Designing a minibinder against a cyanobacterial response regulator

A proline on a surface loop, with a leucine next to it, forms a nonpolar ridge beside a helix of mixed charged and hydrophobic residues. This site belongs to a Cyanobacteriota response regulator containing a CheY-like receiver domain and an HD-GYP domain.

The target sequence, which may cover only one domain: MQQQPMIDSSVTNISTTRRILFVDDEFDVRRVVQTCLEKIAHWTVIVAESGEEGLQKARTEQPDAIVLDVMMPVIDGSQFLSALLAQPETRSIPVVLLTAKADSLDVKQYEEMGIKGLIGKPFNPLTLHREIATALNWVV

The starting binder, of 84 residues: DDEEEDRLIVREIWKEFAREFDDEDDEEFREELEAEPKELVRELREKGVSNEDKAFIIRVYLKDQIEDYMRRRRRRRRRGRRRR

Co-folded model of the target and the binder:
Amino acid sequence: MQQQPMIDSSVTNISTTRRILFVDDEFDVRRVVQTCLEKIAHWTVIVAESGEEGLQKARTEQPDAIVLDVMMPVIDGSQFLSALLAQPETRSIPVVLLTAKADSLDVKQYEEMGIKGLIGKPFNPLTLHREIATALNWVV
Amino acid sequence: DDEEEDRLIVREIWKEFAREFDDEDDEEFREELEAEPKELVRELREKGVSNEDKAFIIRVYLKDQIEDYMRRRRRRRRRGRRRR
Repeated sequence: MQQQPMIDSSVTNISTTRRILFVDDEFDVRRVVQTCLEKIAHWTVIVAESGEEGLQKARTEQPDAIVLDVMMPVIDGSQFLSALLAQPETRSIPVVLLTAKADSLDVKQYEEMGIKGLIGKPFNPLTLHREIATALNWVV
Repeated sequence: DDEEEDRLIVREIWKEFAREFDDEDDEEFREELEAEPKELVRELREKGVSNEDKAFIIRVYLKDQIEDYMRRRRRRRRRGRRRR
């Protein structure tokens, strides 16, 4: 049986909506990210305001990817990622970081934990979806 | 007209932040920051984003840009003092 090469996704991408879990403790950022990804990329965005809520929703919602702020109270980005990796049902969910600490992070540590990319704040609202997609090898 | 409305959104939001940049060291950043929201507002309109959401997005964007710049400026000024 033959397998056809995928057609250019700009032509065929209308059939699948991506589901993103966005974890950030700042309401304003959650609203901006949700609006941008939903209006521009037509993705479904699930928001979580804390690391604990994010871990719960990763399990229950099974998103296609997680976009995660490193700087959260109580559970920081490395603790969040460690908890995801510890559970079979969430360890395969790809993670992209979105953080104001991009210049000061130990990026190598996070890469060794398996993140797919890191996006700095401030981010461009018009292109955030493309930056996420590029990190995840999604076609938009 | 839509372009006039976009300009008013940017102008009103810029008024909220303009006083924070009266230092001459901030001139280049201020000029850059005045130009970027105009392009952003136009693109959001073309993507069908409502005026309410455009204004909110621009305000959050500017706040983030300013906070990032101020953080970097404080680090630069601390290094300058240590070196004299």

The ridge is target Pro125 and Leu126. At the start, binder helix 2 rests on it, while helix 3 runs across target Asp28, Arg31, Val32 and Thr35 toward Pro125 and Pro122. All structures and effects on binding are computed, not measured. Each step modifies the best design so far, called the reference, and its substitutions are kept only if the prediction improves.

Step 1. E52Y/D53Y replaces two binder carboxylates that form salt bridges with target Arg31, with Asp53 also touching target Thr35. Predicted affinity decreases sharply. The binder can no longer be placed with confidence, so there are no new contacts to read. Losing both charged partners of the arginine is a plausible cause, as is the added bulk.

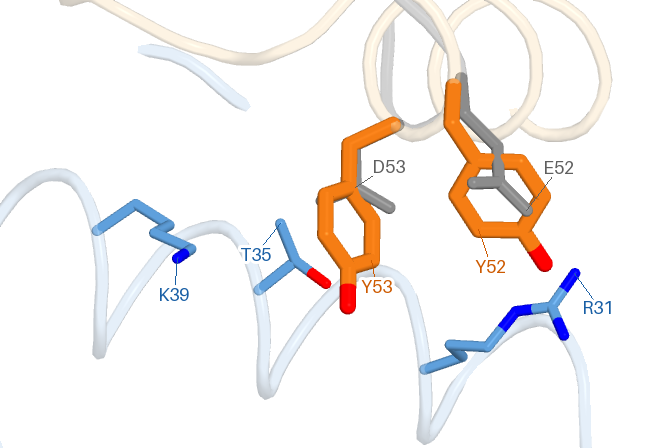
E52Y/D53Y near target Arg31, Thr35 and Lys39, with old side chains gray, new ones orange and target residues blue. The close-ups each come from a single predicted structure, whose polar contacts are dashed; the text counts only contacts that most of the models share.

Step 2. F56D/I57S alters binder helix 3, where Phe56 covers target Asp28, Arg31 and Val32, and Ile57 meets target Val32, Thr35 and Pro125. There is a large decrease in predicted affinity, and no reliable pose emerges. The pair probably strips the hydrophobic cover from target Val32 while bringing a negative charge close to Asp28.

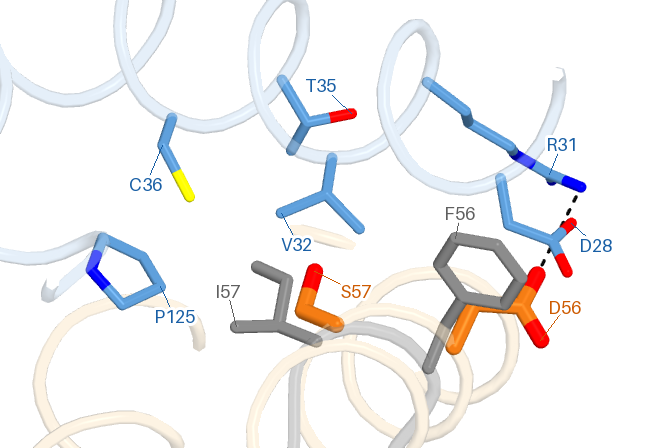
F56D/I57S with target Asp28, Arg31, Val32, Thr35 and Pro125.

Step 3. L44I exchanges a binder helix 2 leucine, which lies against target Leu126, for its isomer. Predicted affinity decreases steeply. Ile44 still touches the same residue, so the contacts do not explain the loss. A side chain that branches next to the backbone may fit poorly in this helix.

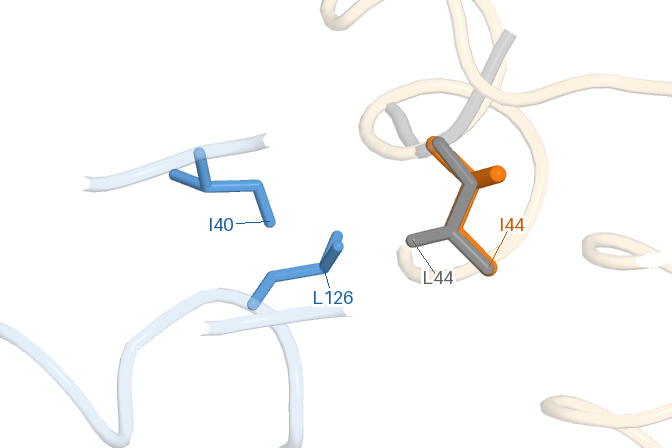
L44I beside target Ile40 and Leu126.

Step 4. D64Q/R84Q changes binder Asp64, which rests on target Pro122 from helix 3, and the terminal Arg84, which has no lasting target contact. Predicted affinity increases, and this becomes the reference. Gln64 keeps the proline contact, reaches target Lys121 and Phe123, and hydrogen-bonds to the Phe123 backbone. Binder Arg75 also gains a salt bridge with target Asp103. A longer, neutral amide likely suits this loop better than a carboxylate, though a contribution from R84Q cannot be excluded.

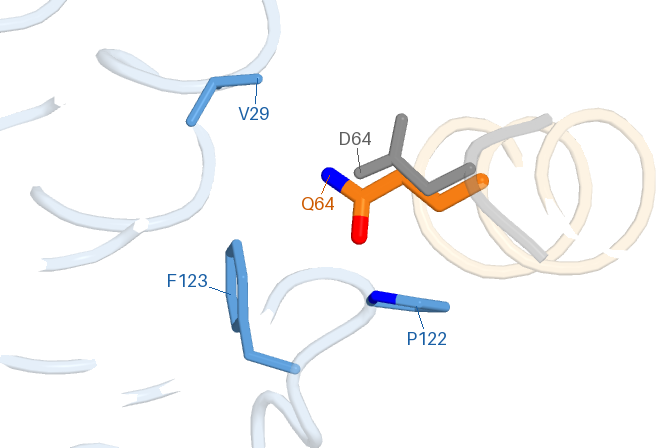
D64Q with target Val29, Pro122 and Phe123.

Step 5. E12N removes a charge from binder helix 1, at a position with no regular partner on the target. Predicted affinity is essentially unchanged. Asn12 also stays out of the interface, which is presumably why.

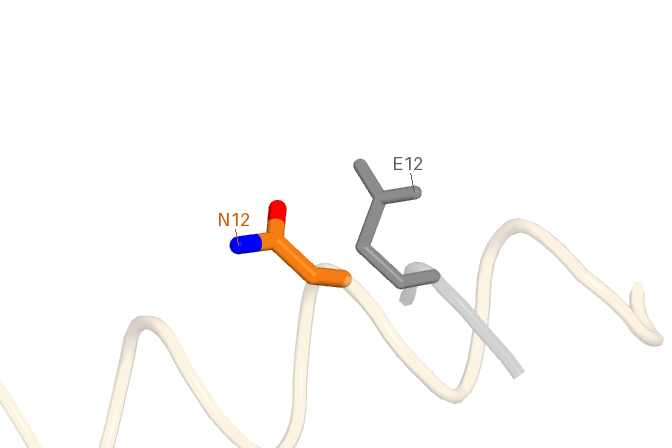
E12N, with no target residue near enough to draw.

Step 6. L44Y/F56I enlarges binder Leu44, on target Leu126, and shrinks binder Phe56, on target Asp28, Arg31 and Val32. The predicted affinity decreases. Tyr44 adds target Cys36, Ile40 and Pro125, including a hydrogen bond to the proline backbone, but Ile56 retains only target Arg31. The loss of packing at 56 may outweigh the gains at 44, or the tyrosine may itself be a poor fit.

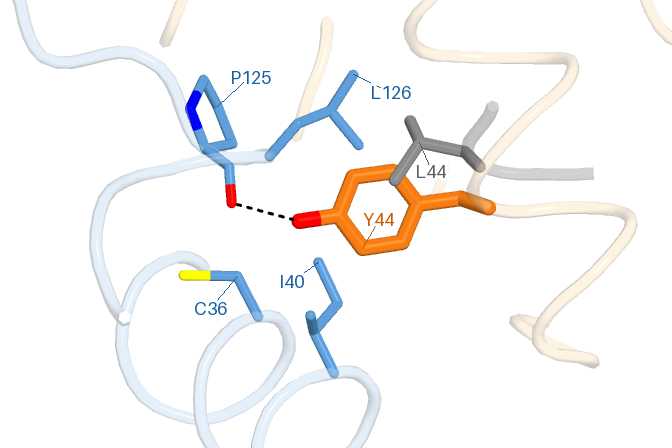
L44Y among target Cys36, Ile40, Pro125 and Leu126.

Step 7. V49F/F56L changes binder Val49, a loop residue that only grazes target Lys39, together with Phe56 over target Asp28, Arg31 and Val32. Predicted affinity increases, and both substitutions join the reference. Phe49 spreads across target Thr35, Cys36, Lys39 and Ile40, while Leu56 keeps all the partners of the old ring. The likeliest source of the gain is the aromatic ring covering a largely nonpolar patch that valine hardly reaches, although neither substitution is tested alone.

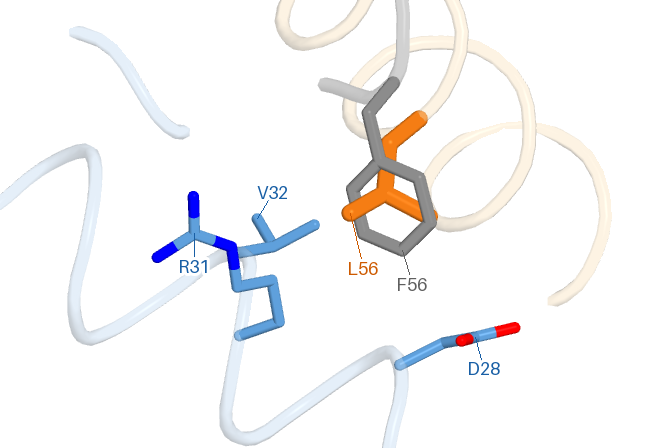
F56L against target Asp28, Arg31 and Val32.

Step 8. L44M/S50P replaces binder Leu44, on target Leu126, and Ser50, a loop residue outside the interface. Predicted affinity holds about level, so the reference stands. Met44 keeps the leucine contact and Pro50 makes no stable one. Flexible, nonpolar methionine seems an adequate stand-in at 44.

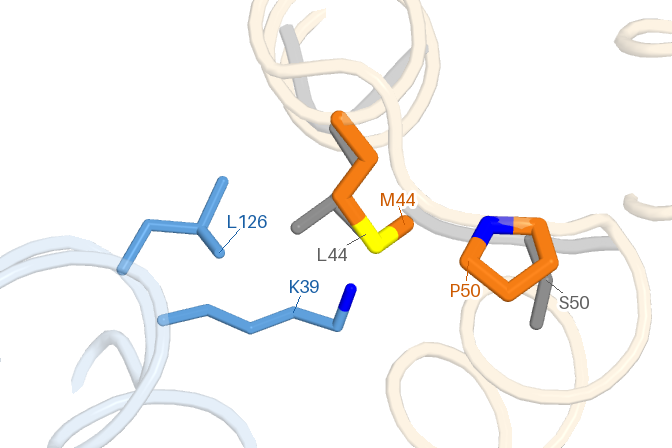
L44M/S50P with target Lys39 and Leu126.

Step 9. F49H/D53E changes the binder ring that covers target Thr35, Cys36, Lys39 and Ile40, and lengthens binder Asp53, which here touches target Thr35. The result is a decrease in predicted affinity. His49 loses target Cys36 and Ile40, while Glu53 adds a salt bridge with target Lys39. An exposed ion pair probably cannot repay the hydrophobic contact lost with a smaller, more polar ring.

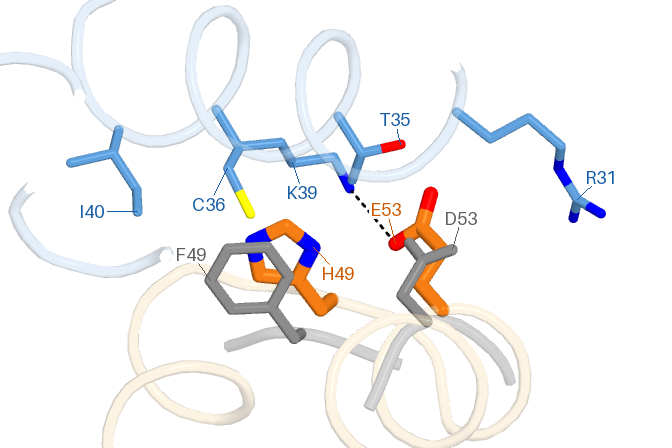
F49H/D53E with target Arg31, Thr35, Cys36, Lys39 and Ile40.

Step 10. L44R/R71W puts a charge at binder position 44, next to target Leu126, and replaces Arg71 of helix 3, which hydrogen-bonds to the backbone of target Ala100 and lies against Lys101. Predicted affinity decreases. Arg44 still touches the leucine, and Trp71 keeps the lysine contact without the hydrogen bond. A charge on the nonpolar ridge may be costly, but the two effects are not separated.

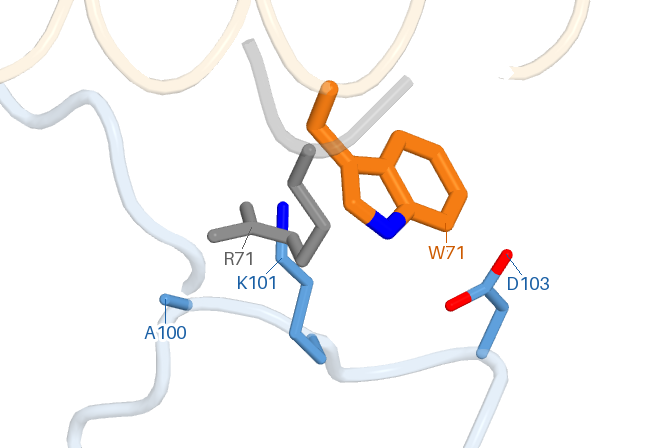
R71W near target Ala100, Lys101 and Asp103.

Step 11. I57F/D68H enlarges binder Ile57, now seated among target Val32, Cys36 and Pro125, and changes Asp68 of helix 3, which just brushes target Ala100. Predicted affinity decreases with this pair. Phe57 has the same partners as before, His68 meets target Pro122, and binder Leu40 leaves target Pro125. The ring may be too large for its space, though the histidine could share the responsibility.

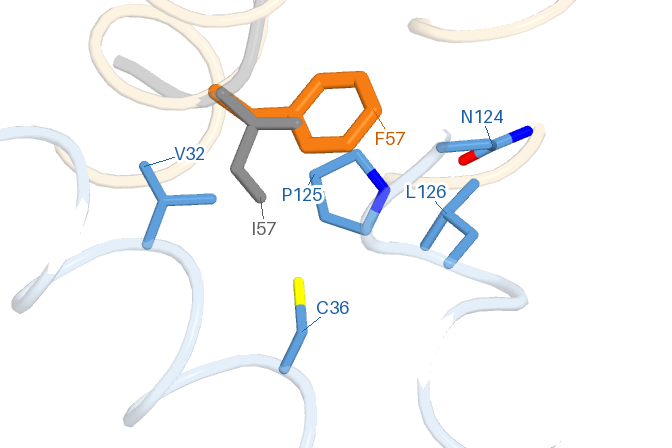
I57F among target Val32, Cys36, Pro125 and Leu126.

Step 12. V60Y/R71M replaces binder Val60, which faces target Asp28 and Val32 from helix 3, and Arg71, beside target Ala100 and Lys101. Predicted affinity decreases. Tyr60 contacts target Val29, Val32 and Phe123, Met71 loses steady contact, and binder Leu56 comes away from target Asp28. The bulky tyrosine perhaps disturbs the seating of the helix.

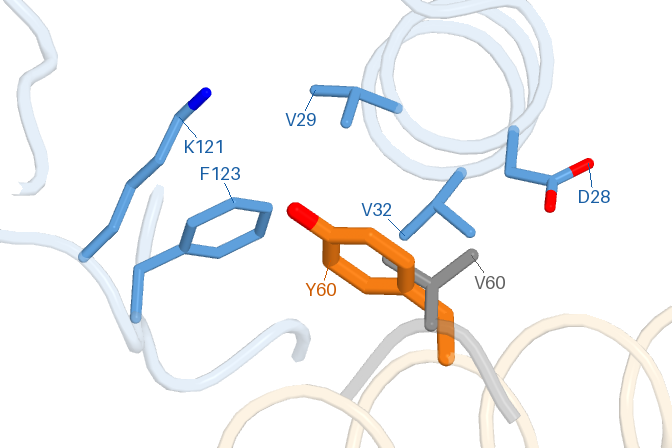
V60Y with target Asp28, Val29, Val32 and Phe123.

Step 13. R71E reverses the charge of the binder arginine that bonds to target Ala100 and sits close to the positive Lys101. Predicted affinity stays about the same. Glu71 loses the hydrogen bond and scarcely reaches the lysine. The arginine's contacts thus look dispensable, or offset by charge repulsion, which points tentatively to L44R and V60Y as the costly substitutions in steps 10 and 12.

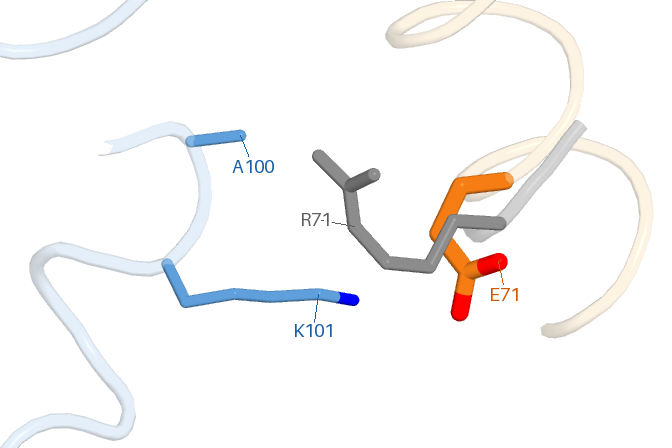
R71E beside target Ala100 and Lys101.

Step 14. I57T puts a smaller, more polar side chain where binder Ile57 meets target Val32, Cys36 and Pro125. Predicted affinity increases, making this the new reference. Thr57 keeps the valine and proline but gives up the cysteine, and binder Tyr61 takes over from Leu40 on target Pro125. The contacts offer no clear explanation. Threonine may let the helix settle better while retaining a methyl group for packing, which the serine of step 2 lacks.

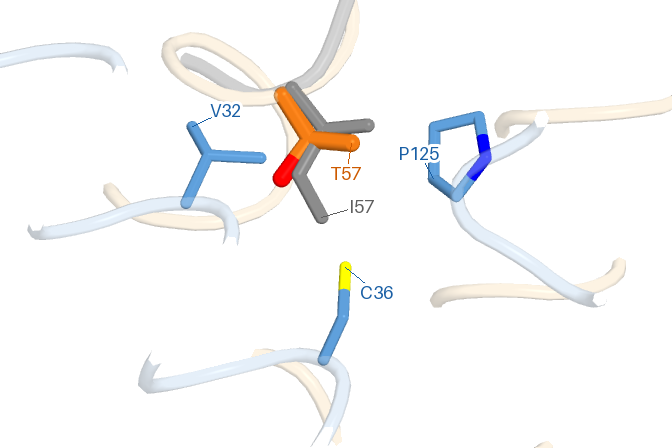
I57T between target Val32, Cys36 and Pro125.

Step 15. A35P/R81L changes binder residues in helices 2 and 3, neither in steady contact with the target. No appreciable change in predicted affinity follows. Both new residues remain off the interface, although a proline within a helix is generally a risk to folding.

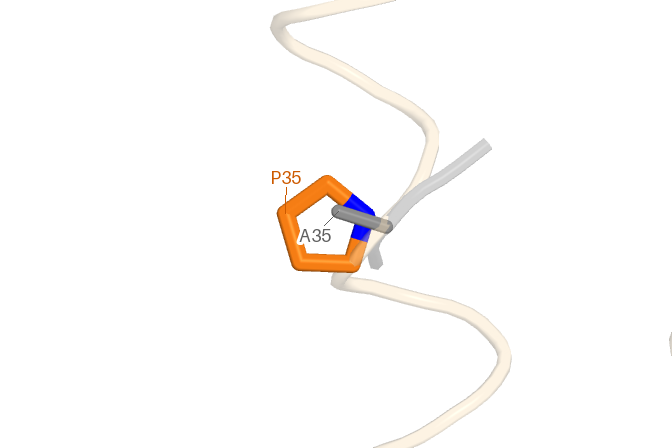
A35P, with no target residue within drawing distance.

Step 16. E43R/V60L replaces binder Glu43, which leans on target Leu126 from helix 2, and Val60, on target Asp28 and Val32. Predicted affinity is much as before. Arg43 keeps the leucine contact, suggesting that the aliphatic stem matters more than the charge. Leu60 trades target Asp28 for Val29 and stays on Val32, apparently an even exchange.

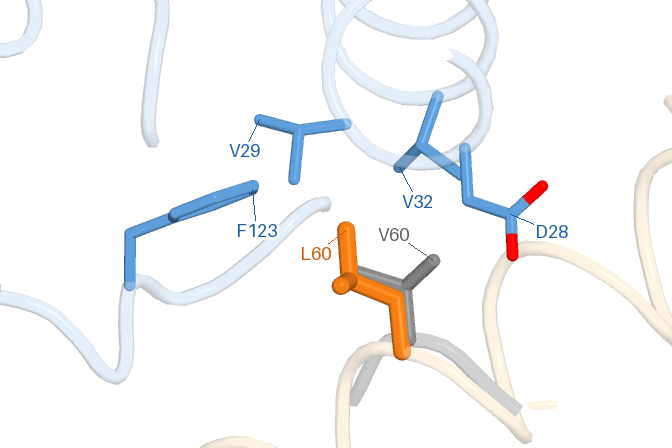
V60L with target Asp28, Val29, Val32 and Phe123.

Step 17. Q65N shortens a binder helix 3 amide that touches target Pro122. This leaves predicted affinity about where it is. Asn65 still reaches the proline, so the extra methylene seems unnecessary.

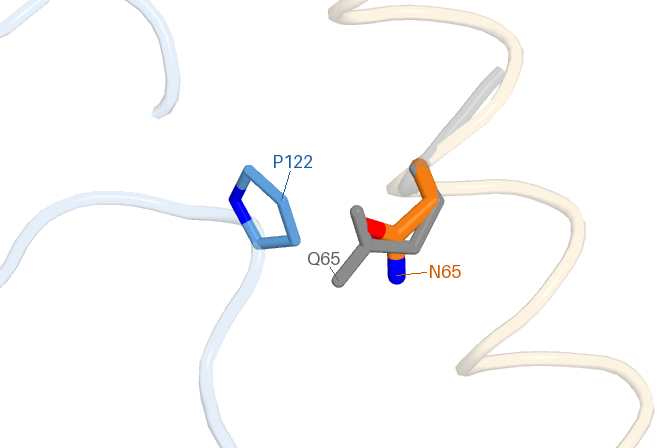
Q65N next to target Pro122.

Step 18. R78A trims an arginine near the end of binder helix 3 that has no persistent target partner. Predicted affinity is effectively unaltered. Ala78 has no partner either, consistent with a position that contributes little.

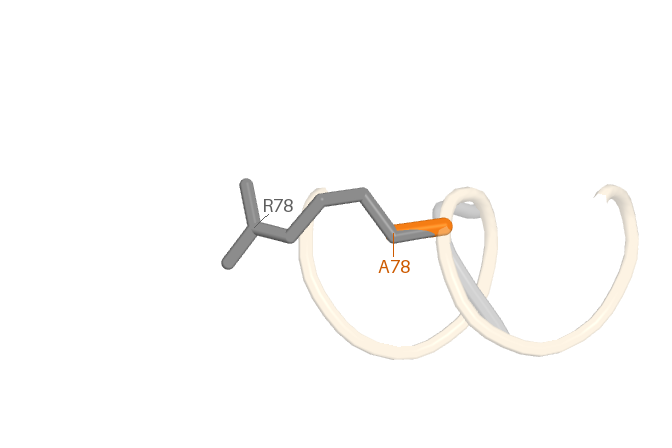
R78A, with no target residue close enough to show.

Step 19. Q64R replaces the binder glutamine that lies along target Lys121, Pro122 and Phe123 and bonds to the Phe123 backbone. Predicted affinity decreases. Arg64 forms a salt bridge with target Glu26, but it gives up the hydrogen bond, leaves Pro122 and Phe123, and places its charge beside Lys121. Together with step 4, this suggests that a neutral amide suits the spot better than either charge.

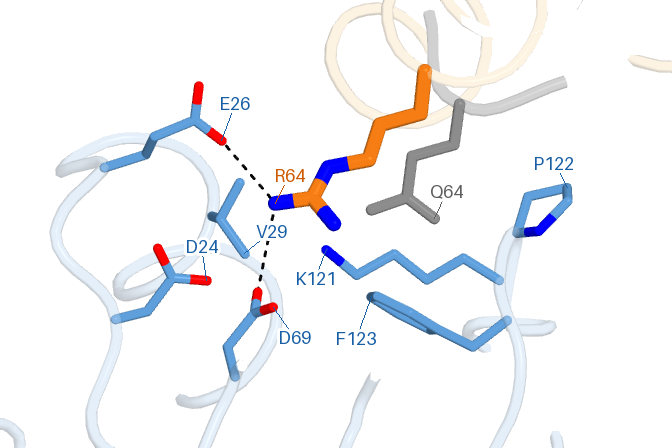
Q64R with target Glu26, Lys121, Pro122 and Phe123.

The best design is the reference from step 14, carrying V49F/F56L/I57T/D64Q/R84Q. Its predicted affinity is far higher than that of the start, and its interface is modelled with confidence.

Its sequence: DDEEEDRLIVREIWKEFAREFDDEDDEEFREELEAEPKELVRELREKGFSNEDKALTIRVYLKQQIEDYMRRRRRRRRRGRRRQ

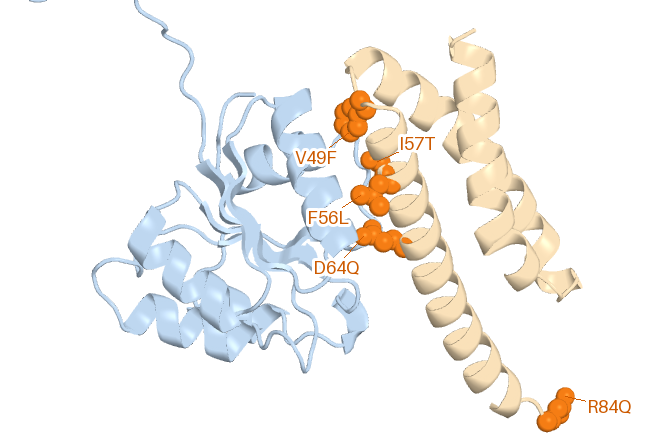
The final complex, with the target pale blue, the binder pale orange and side chains that differ from the start as orange spheres.

Along the target helix, the predictions favor a large hydrophobic ring at binder position 49, covering target Cys36 and Ile40, and moderate side chains around target Val32: leucine at binder position 56, threonine at 57, and valine or leucine at 60. They also favor keeping the acidic pair at binder positions 52 and 53, near target Arg31. Against the target loop, the preferred residues are glutamine at binder position 64, bonded to the backbone of target Phe123, and leucine or methionine at 44. Binder Leu40, Glu43, Tyr61 and Gln65 add packing on that loop, and Arg75 pairs with target Asp103.

The predictions argue most directly against isoleucine at binder position 44 and arginine at 64. On the weaker evidence of paired substitutions, they also disfavor aromatic bulk at 52, 53, 57 and 60, charge at 44 and 56, and a small polar ring at 49. Overall they favor well-fitted nonpolar packing and the backbone hydrogen bond over a new salt bridge gained at their expense.